Interviewer: The target is the conjugative transposon protein TraK from Flavobacteriaceae, possibly just one domain of it: MLDNGQKLAAVRIDNPQRALDILCEGHLINFHELFFSLEPDLRFIKRNIEGKALYMVDHSGKRLYNRLLDQNYYEDVAKSDYSIEVEQDSIWIDYSAYPFAFRFMGKQKIRKNERTEYRNLVTSGFLLETKSTPNNLNGLKIIRFHVLENNDLQ

The starting minibinder is: QTREENAAEIEELEEILIEAGGSREALTVVVEALLASDDITDDEVDEALDRLMRLFRIAVAEAAQ

Where do they meet?

Designer: The binder's second and third helices cover a patch formed by the target's Tyr98, Pro99, Phe126 and Leu128, and a polar area around its Asp58, His59, Arg63 and Arg144. All structures and binding outcomes here are computed predictions, not measurements.

Interviewer: Taking the best design so far as our reference, is the binder mutation V45K a gain, a loss or neutral?

Designer: A predicted gain, so it enters the reference. In helix 3, lysine rests against the target's His59, as valine does. Its positive charge may suit the nearby target Asp58, though no salt bridge appears.

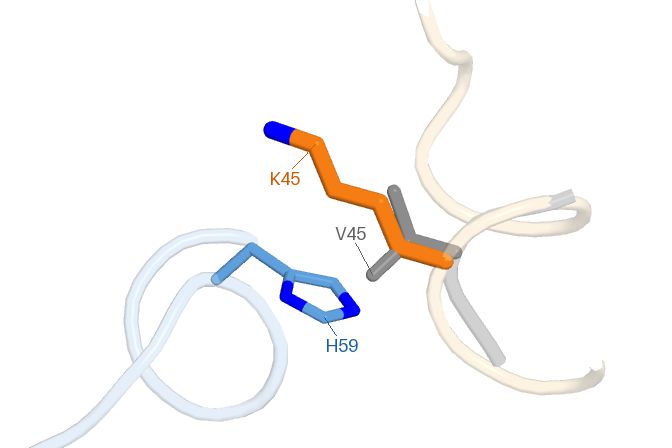
V45K beside the target's His59, with the old side chain gray, the new one orange and target residues blue. In every panel, a dashed line is a polar contact in that particular model; only those that persist from model to model count as bonds in the text.

Interviewer: Does L49D give better affinity than the reference?

Designer: No, far poorer predicted affinity. Leu49, in helix 3, lies against the target's Ile143 and Arg144. Aspartate loses Ile143 and brings negative charge near the target's Asp58, probably an unfavorable trade. The binder's Asp46 also loses its salt bridge to Arg144.

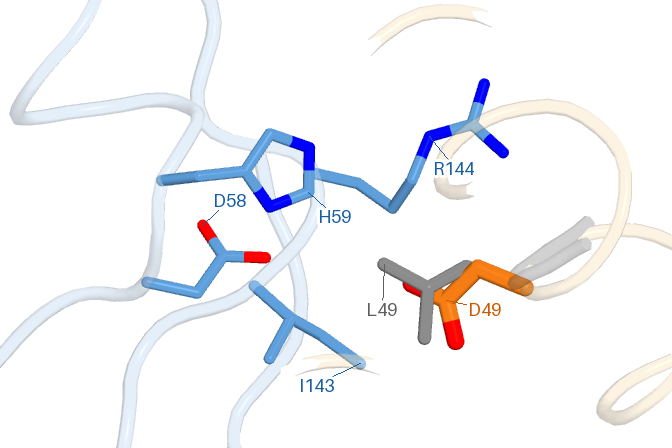
L49D with the target's Asp58, His59, Ile143 and Arg144.

Interviewer: How would you describe the impact of K45N?

Designer: Strongly negative, the prediction says. Asparagine still touches the target's His59, so the contacts don't explain it. Lysine's length or charge may matter.

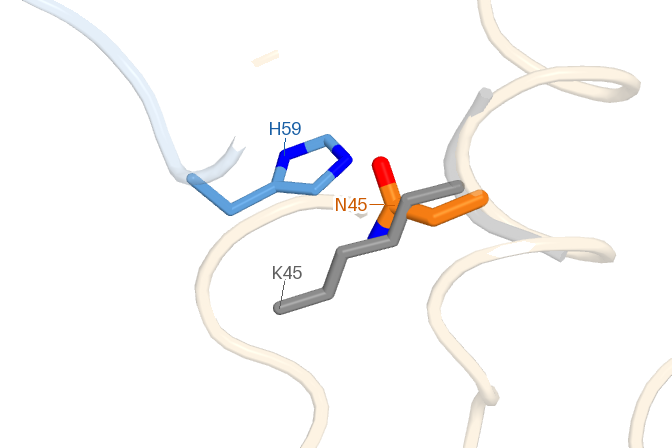
K45N beside the target's His59.

Interviewer: Evaluate the effect of L27F on affinity.

Designer: Predicted affinity increases, and Phe27 joins the reference. In helix 2, the ring keeps leucine's contacts with the target's Tyr98 and Pro99 and reaches Leu128. That may help here, though leucine also reaches Leu128 in the starting design. The gain comes despite the binder's Asp46 losing its salt bridge to Arg144.

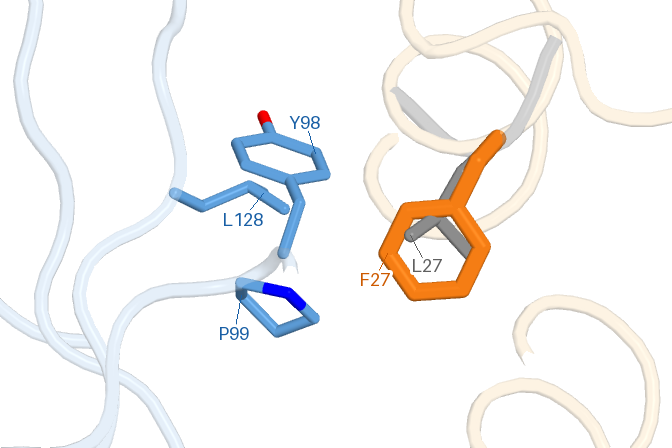
L27F with the target's Tyr98, Pro99 and Leu128.

Interviewer: Is binding enhanced by A48G?

Designer: No, it is essentially unaltered in the model, and Ala48 stays. Neither residue at this helix 3 position makes lasting contact with the target.

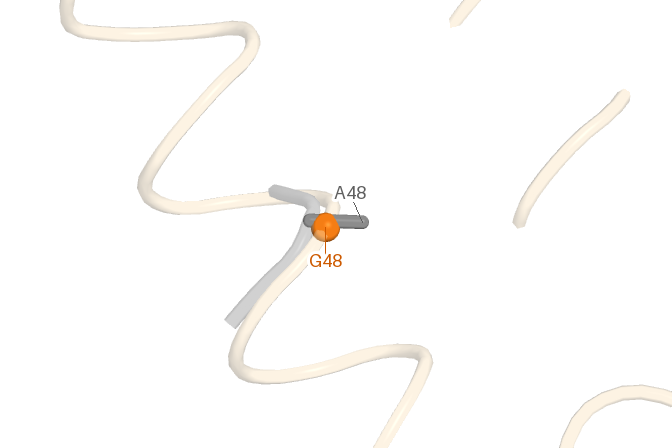
A48G, with no target residue near enough to draw.

Interviewer: Quick check on F27H+L35N+D46N+F56Y: gain, loss or wash?

Designer: A large predicted loss. His27 keeps the target's Tyr98 but gives up Pro99 and Leu128. Asn35 only grazes Asp58, where leucine sits snugly. Asn46 trades a hydrogen bond to His59 and a salt bridge to Arg63 for a hydrogen bond to Arg144. Tyr56 keeps Tyr98 and adds Ala97. Lost nonpolar contact and charge pairing are plausible causes, but no single mutation can be blamed.

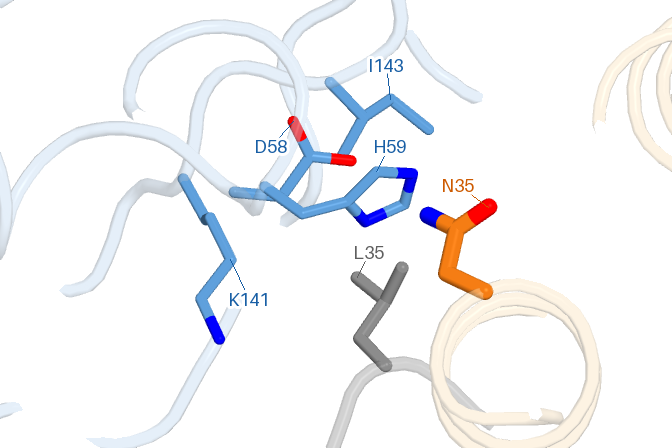
L35N with the target's Asp58, His59, Lys141 and Ile143.

Interviewer: How would you label T28N+E47G+R54E+F56Y?

Designer: A predicted gain, and all four carry forward. Asn28, in helix 2, retains threonine's hydrogen bond to the target's Tyr98 and leans on that residue instead of Leu128. Tyr56 meets Tyr98 as phenylalanine does, while positions 47 and 54 have no steady target contact before or after. The binder's Asp46 also settles against Arg144. The credit belongs to the set.

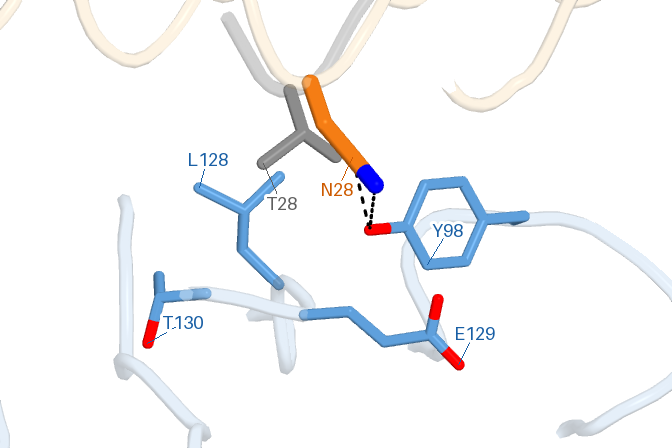
T28N with the target's Tyr98, Leu128, Glu129 and Thr130.

Interviewer: Does F27L improve on this reference?

Designer: No, predicted affinity is about equal, so Phe27 stays. Leucine loses the target's Leu128, but the binder's Asn28 now touches Glu129 and its Arg57 hydrogen-bonds to the backbone of Pro99. These may compensate; the ring's advantage seems to depend on its surroundings.

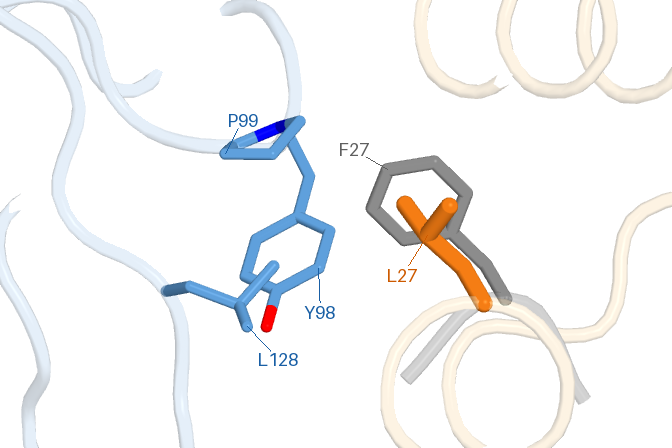
F27L with the target's Tyr98, Pro99 and Leu128.

Interviewer: What impact does R24K have?

Designer: Negligible, as predicted, and Arg24 remains. Either long, positive side chain in helix 2 lies along the target's Tyr98 and forms a salt bridge with Glu129.

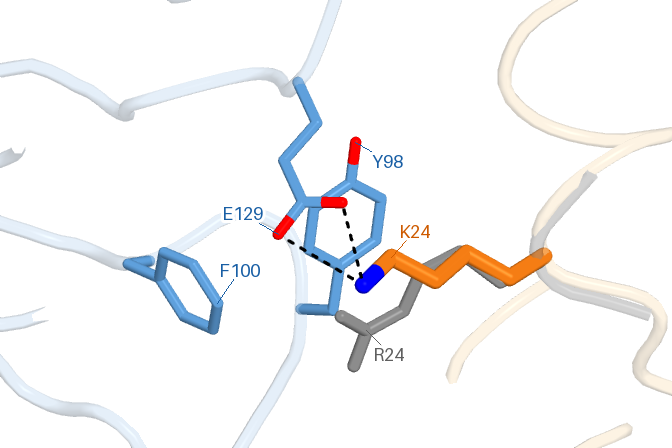
R24K with the target's Tyr98, Phe100 and Glu129.

Interviewer: What does K45E do to affinity?

Designer: Computed affinity falls sharply. Glutamate gains a hydrogen bond to the target's His59 and a salt bridge to Arg63, but puts negative charge near Asp58. The binder's Asp46 also loses its own hydrogen bond to His59. Those costs seem to outweigh the new bonds.

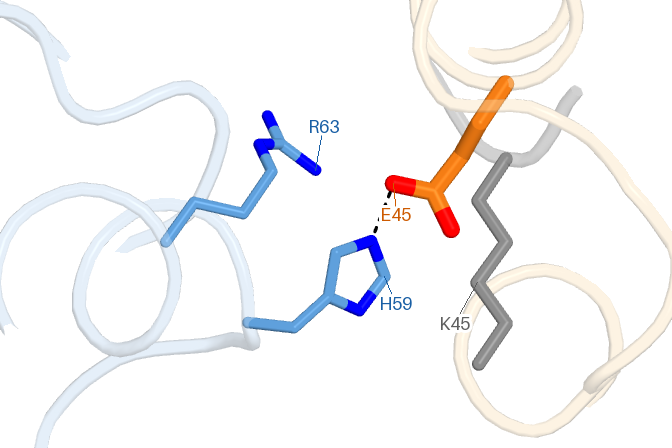
K45E with the target's His59 and Arg63.

Interviewer: Is binding enhanced by L49R?

Designer: No, it is predicted to be diminished. Arginine forms a salt bridge with the target's Asp58 and touches Ile143, but sits close to the like-charged Arg144. With both charges losing here, I infer that a spot between Asp58 and Arg144 suits neutral leucine.

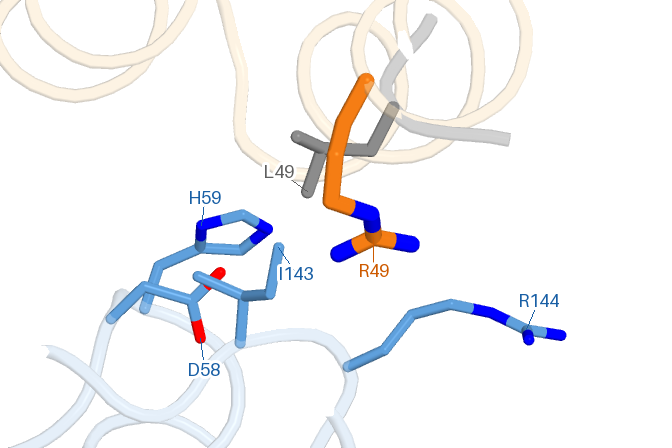
L49R with the target's Asp58, His59, Ile143 and Arg144.

Interviewer: And D42E: gain, loss or wash?

Designer: A wash in the model, so Asp42 stays. The longer acid in helix 3 keeps the target's His59 and adds a salt bridge to Arg63. Water may compete for that pairing, leaving little benefit.

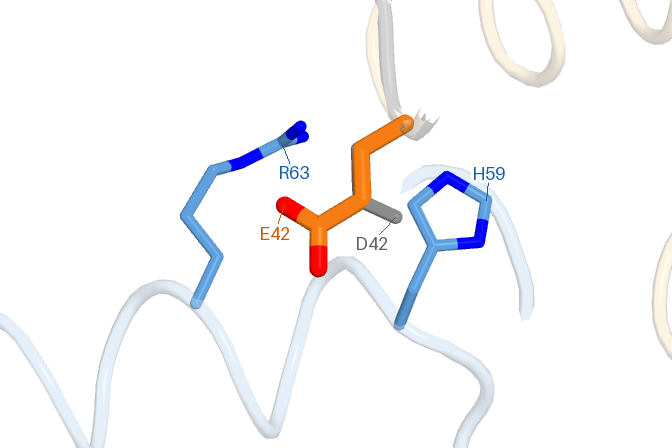
D42E with the target's His59 and Arg63.

Interviewer: Label R24I+E32W+D42Y+M53L for me.

Designer: A large predicted loss. Ile24 keeps the target's Tyr98 but cannot form the salt bridge to Glu129. Leu53 keeps Pro99 but loses methionine's reach to Phe126. Trp32 meets Thr130 as glutamate does, and Tyr42 adds contact with Arg63, including a backbone hydrogen bond. The lost interactions may be responsible, but the mutations can't be separated.

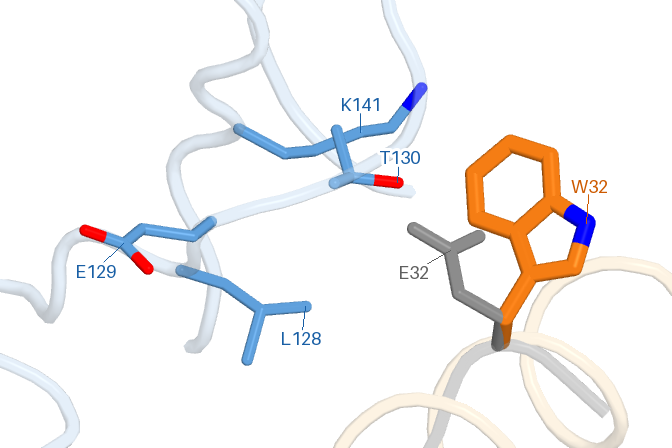
E32W with the target's Leu128, Glu129, Thr130 and Lys141.

Interviewer: Does E32S give better affinity?

Designer: No, about equal by prediction, and Glu32 is kept. In helix 2, glutamate rests on the target's Thr130 while serine hardly reaches it, suggesting that this contact contributes little.

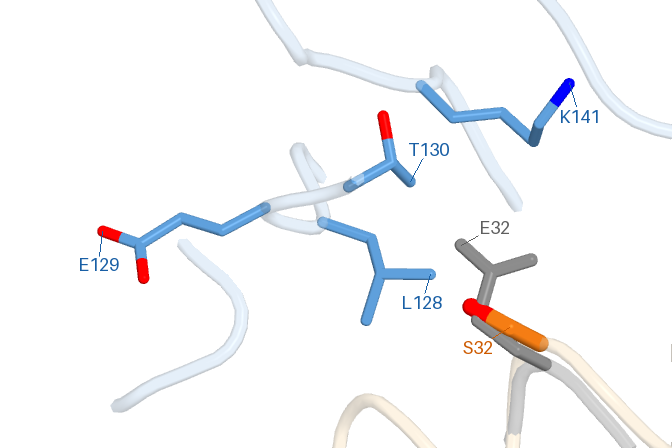
E32S with the target's Leu128, Glu129, Thr130 and Lys141.

Interviewer: How would you describe the impact of L35M?

Designer: Negative, according to the model. Methionine, in helix 2, keeps the target's Asp58 and adds His59, while the binder's Glu32 slips off Thr130. These contacts don't readily explain the drop; branched leucine may simply fit better.

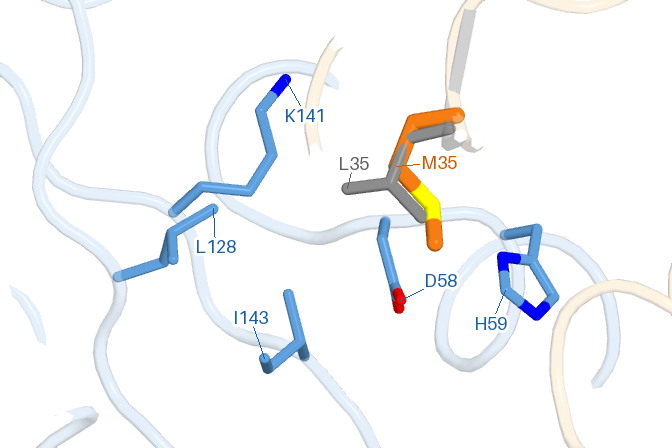
L35M with the target's Asp58, His59, Leu128, Lys141 and Ile143.

Interviewer: Evaluate V31A.

Designer: No discernible effect on predicted affinity, so Val31 stays. Alanine still touches the target's Leu128 from helix 2, and the extra bulk of valine appears dispensable.

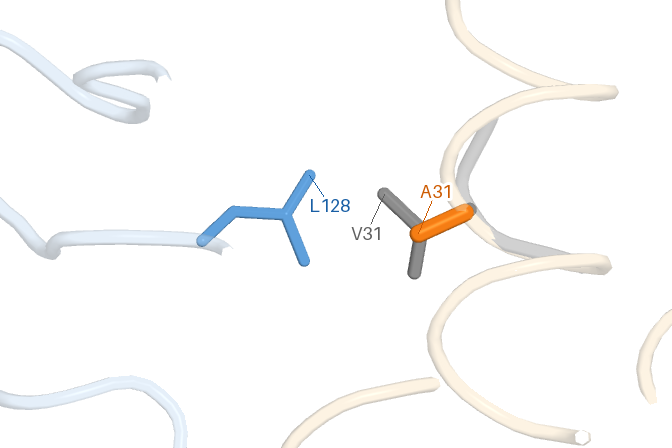
V31A beside the target's Leu128.

Interviewer: Is binding enhanced by D46Y?

Designer: No, predicted binding is greatly diminished. From helix 3, Asp46 hydrogen-bonds to the target's His59 and forms salt bridges with Arg63 and Arg144. Tyrosine lies against His59, Ser60 and Arg63 but makes none of those bonds, probably leaving the arginines poorly compensated.

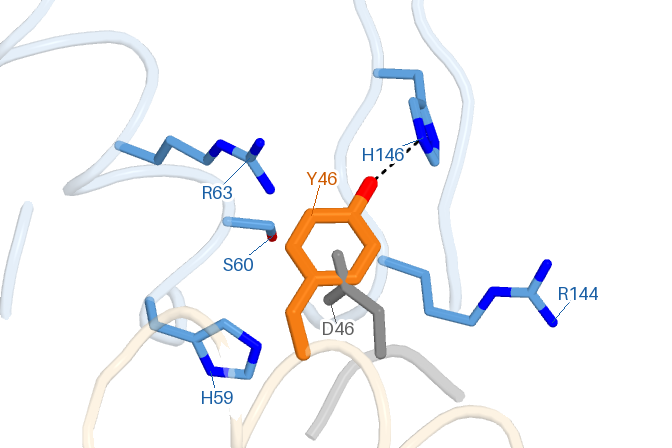
D46Y with the target's His59, Ser60, Arg63, Arg144 and His146.

Interviewer: Which design is best overall?

Designer: The one carrying L27F+T28N+V45K+E47G+R54E+F56Y. It is predicted to bind far better than the start, with a confidently modelled interface: QTREENAAEIEELEEILIEAGGSREAFNVVVEALLASDDITDDEKDGALDRLMELYRIAVAEAAQ

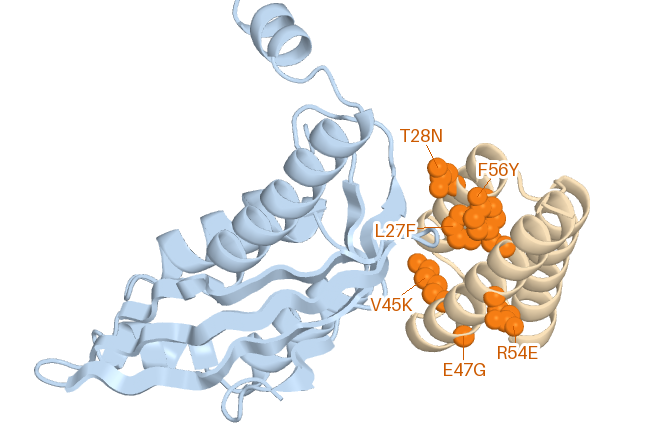
The final complex, with the target pale blue, the binder pale orange and side chains that differ from the start as orange spheres.

Interviewer: So what does this target want from a binder?

Designer: Around the target's Tyr98, Pro99, Phe126 and Leu128, the predictions favor nonpolar cover: phenylalanine or leucine at binder position 27, with Met53 and an aromatic at 56 alongside. Asn28 hydrogen-bonds to Tyr98, and arginine or lysine at 24 pairs with Glu129. The individual worth of positions 28, 53 and 56 remains untested.

On the polar side, they favor Asp46 facing the target's His59, Arg63 and Arg144, lysine at 45, and leucine at 35 and 49. The binder's Asp50 also pairs with Arg144, though it is never varied. Positions 31, 32, 42 and 48 tolerate modest changes. The predictions argue against acids at 45 or 49 near the target's Asp58, asparagine at 45, arginine at 49, methionine at 35 and tyrosine at 46. An added salt bridge does little good if it brings like charges together.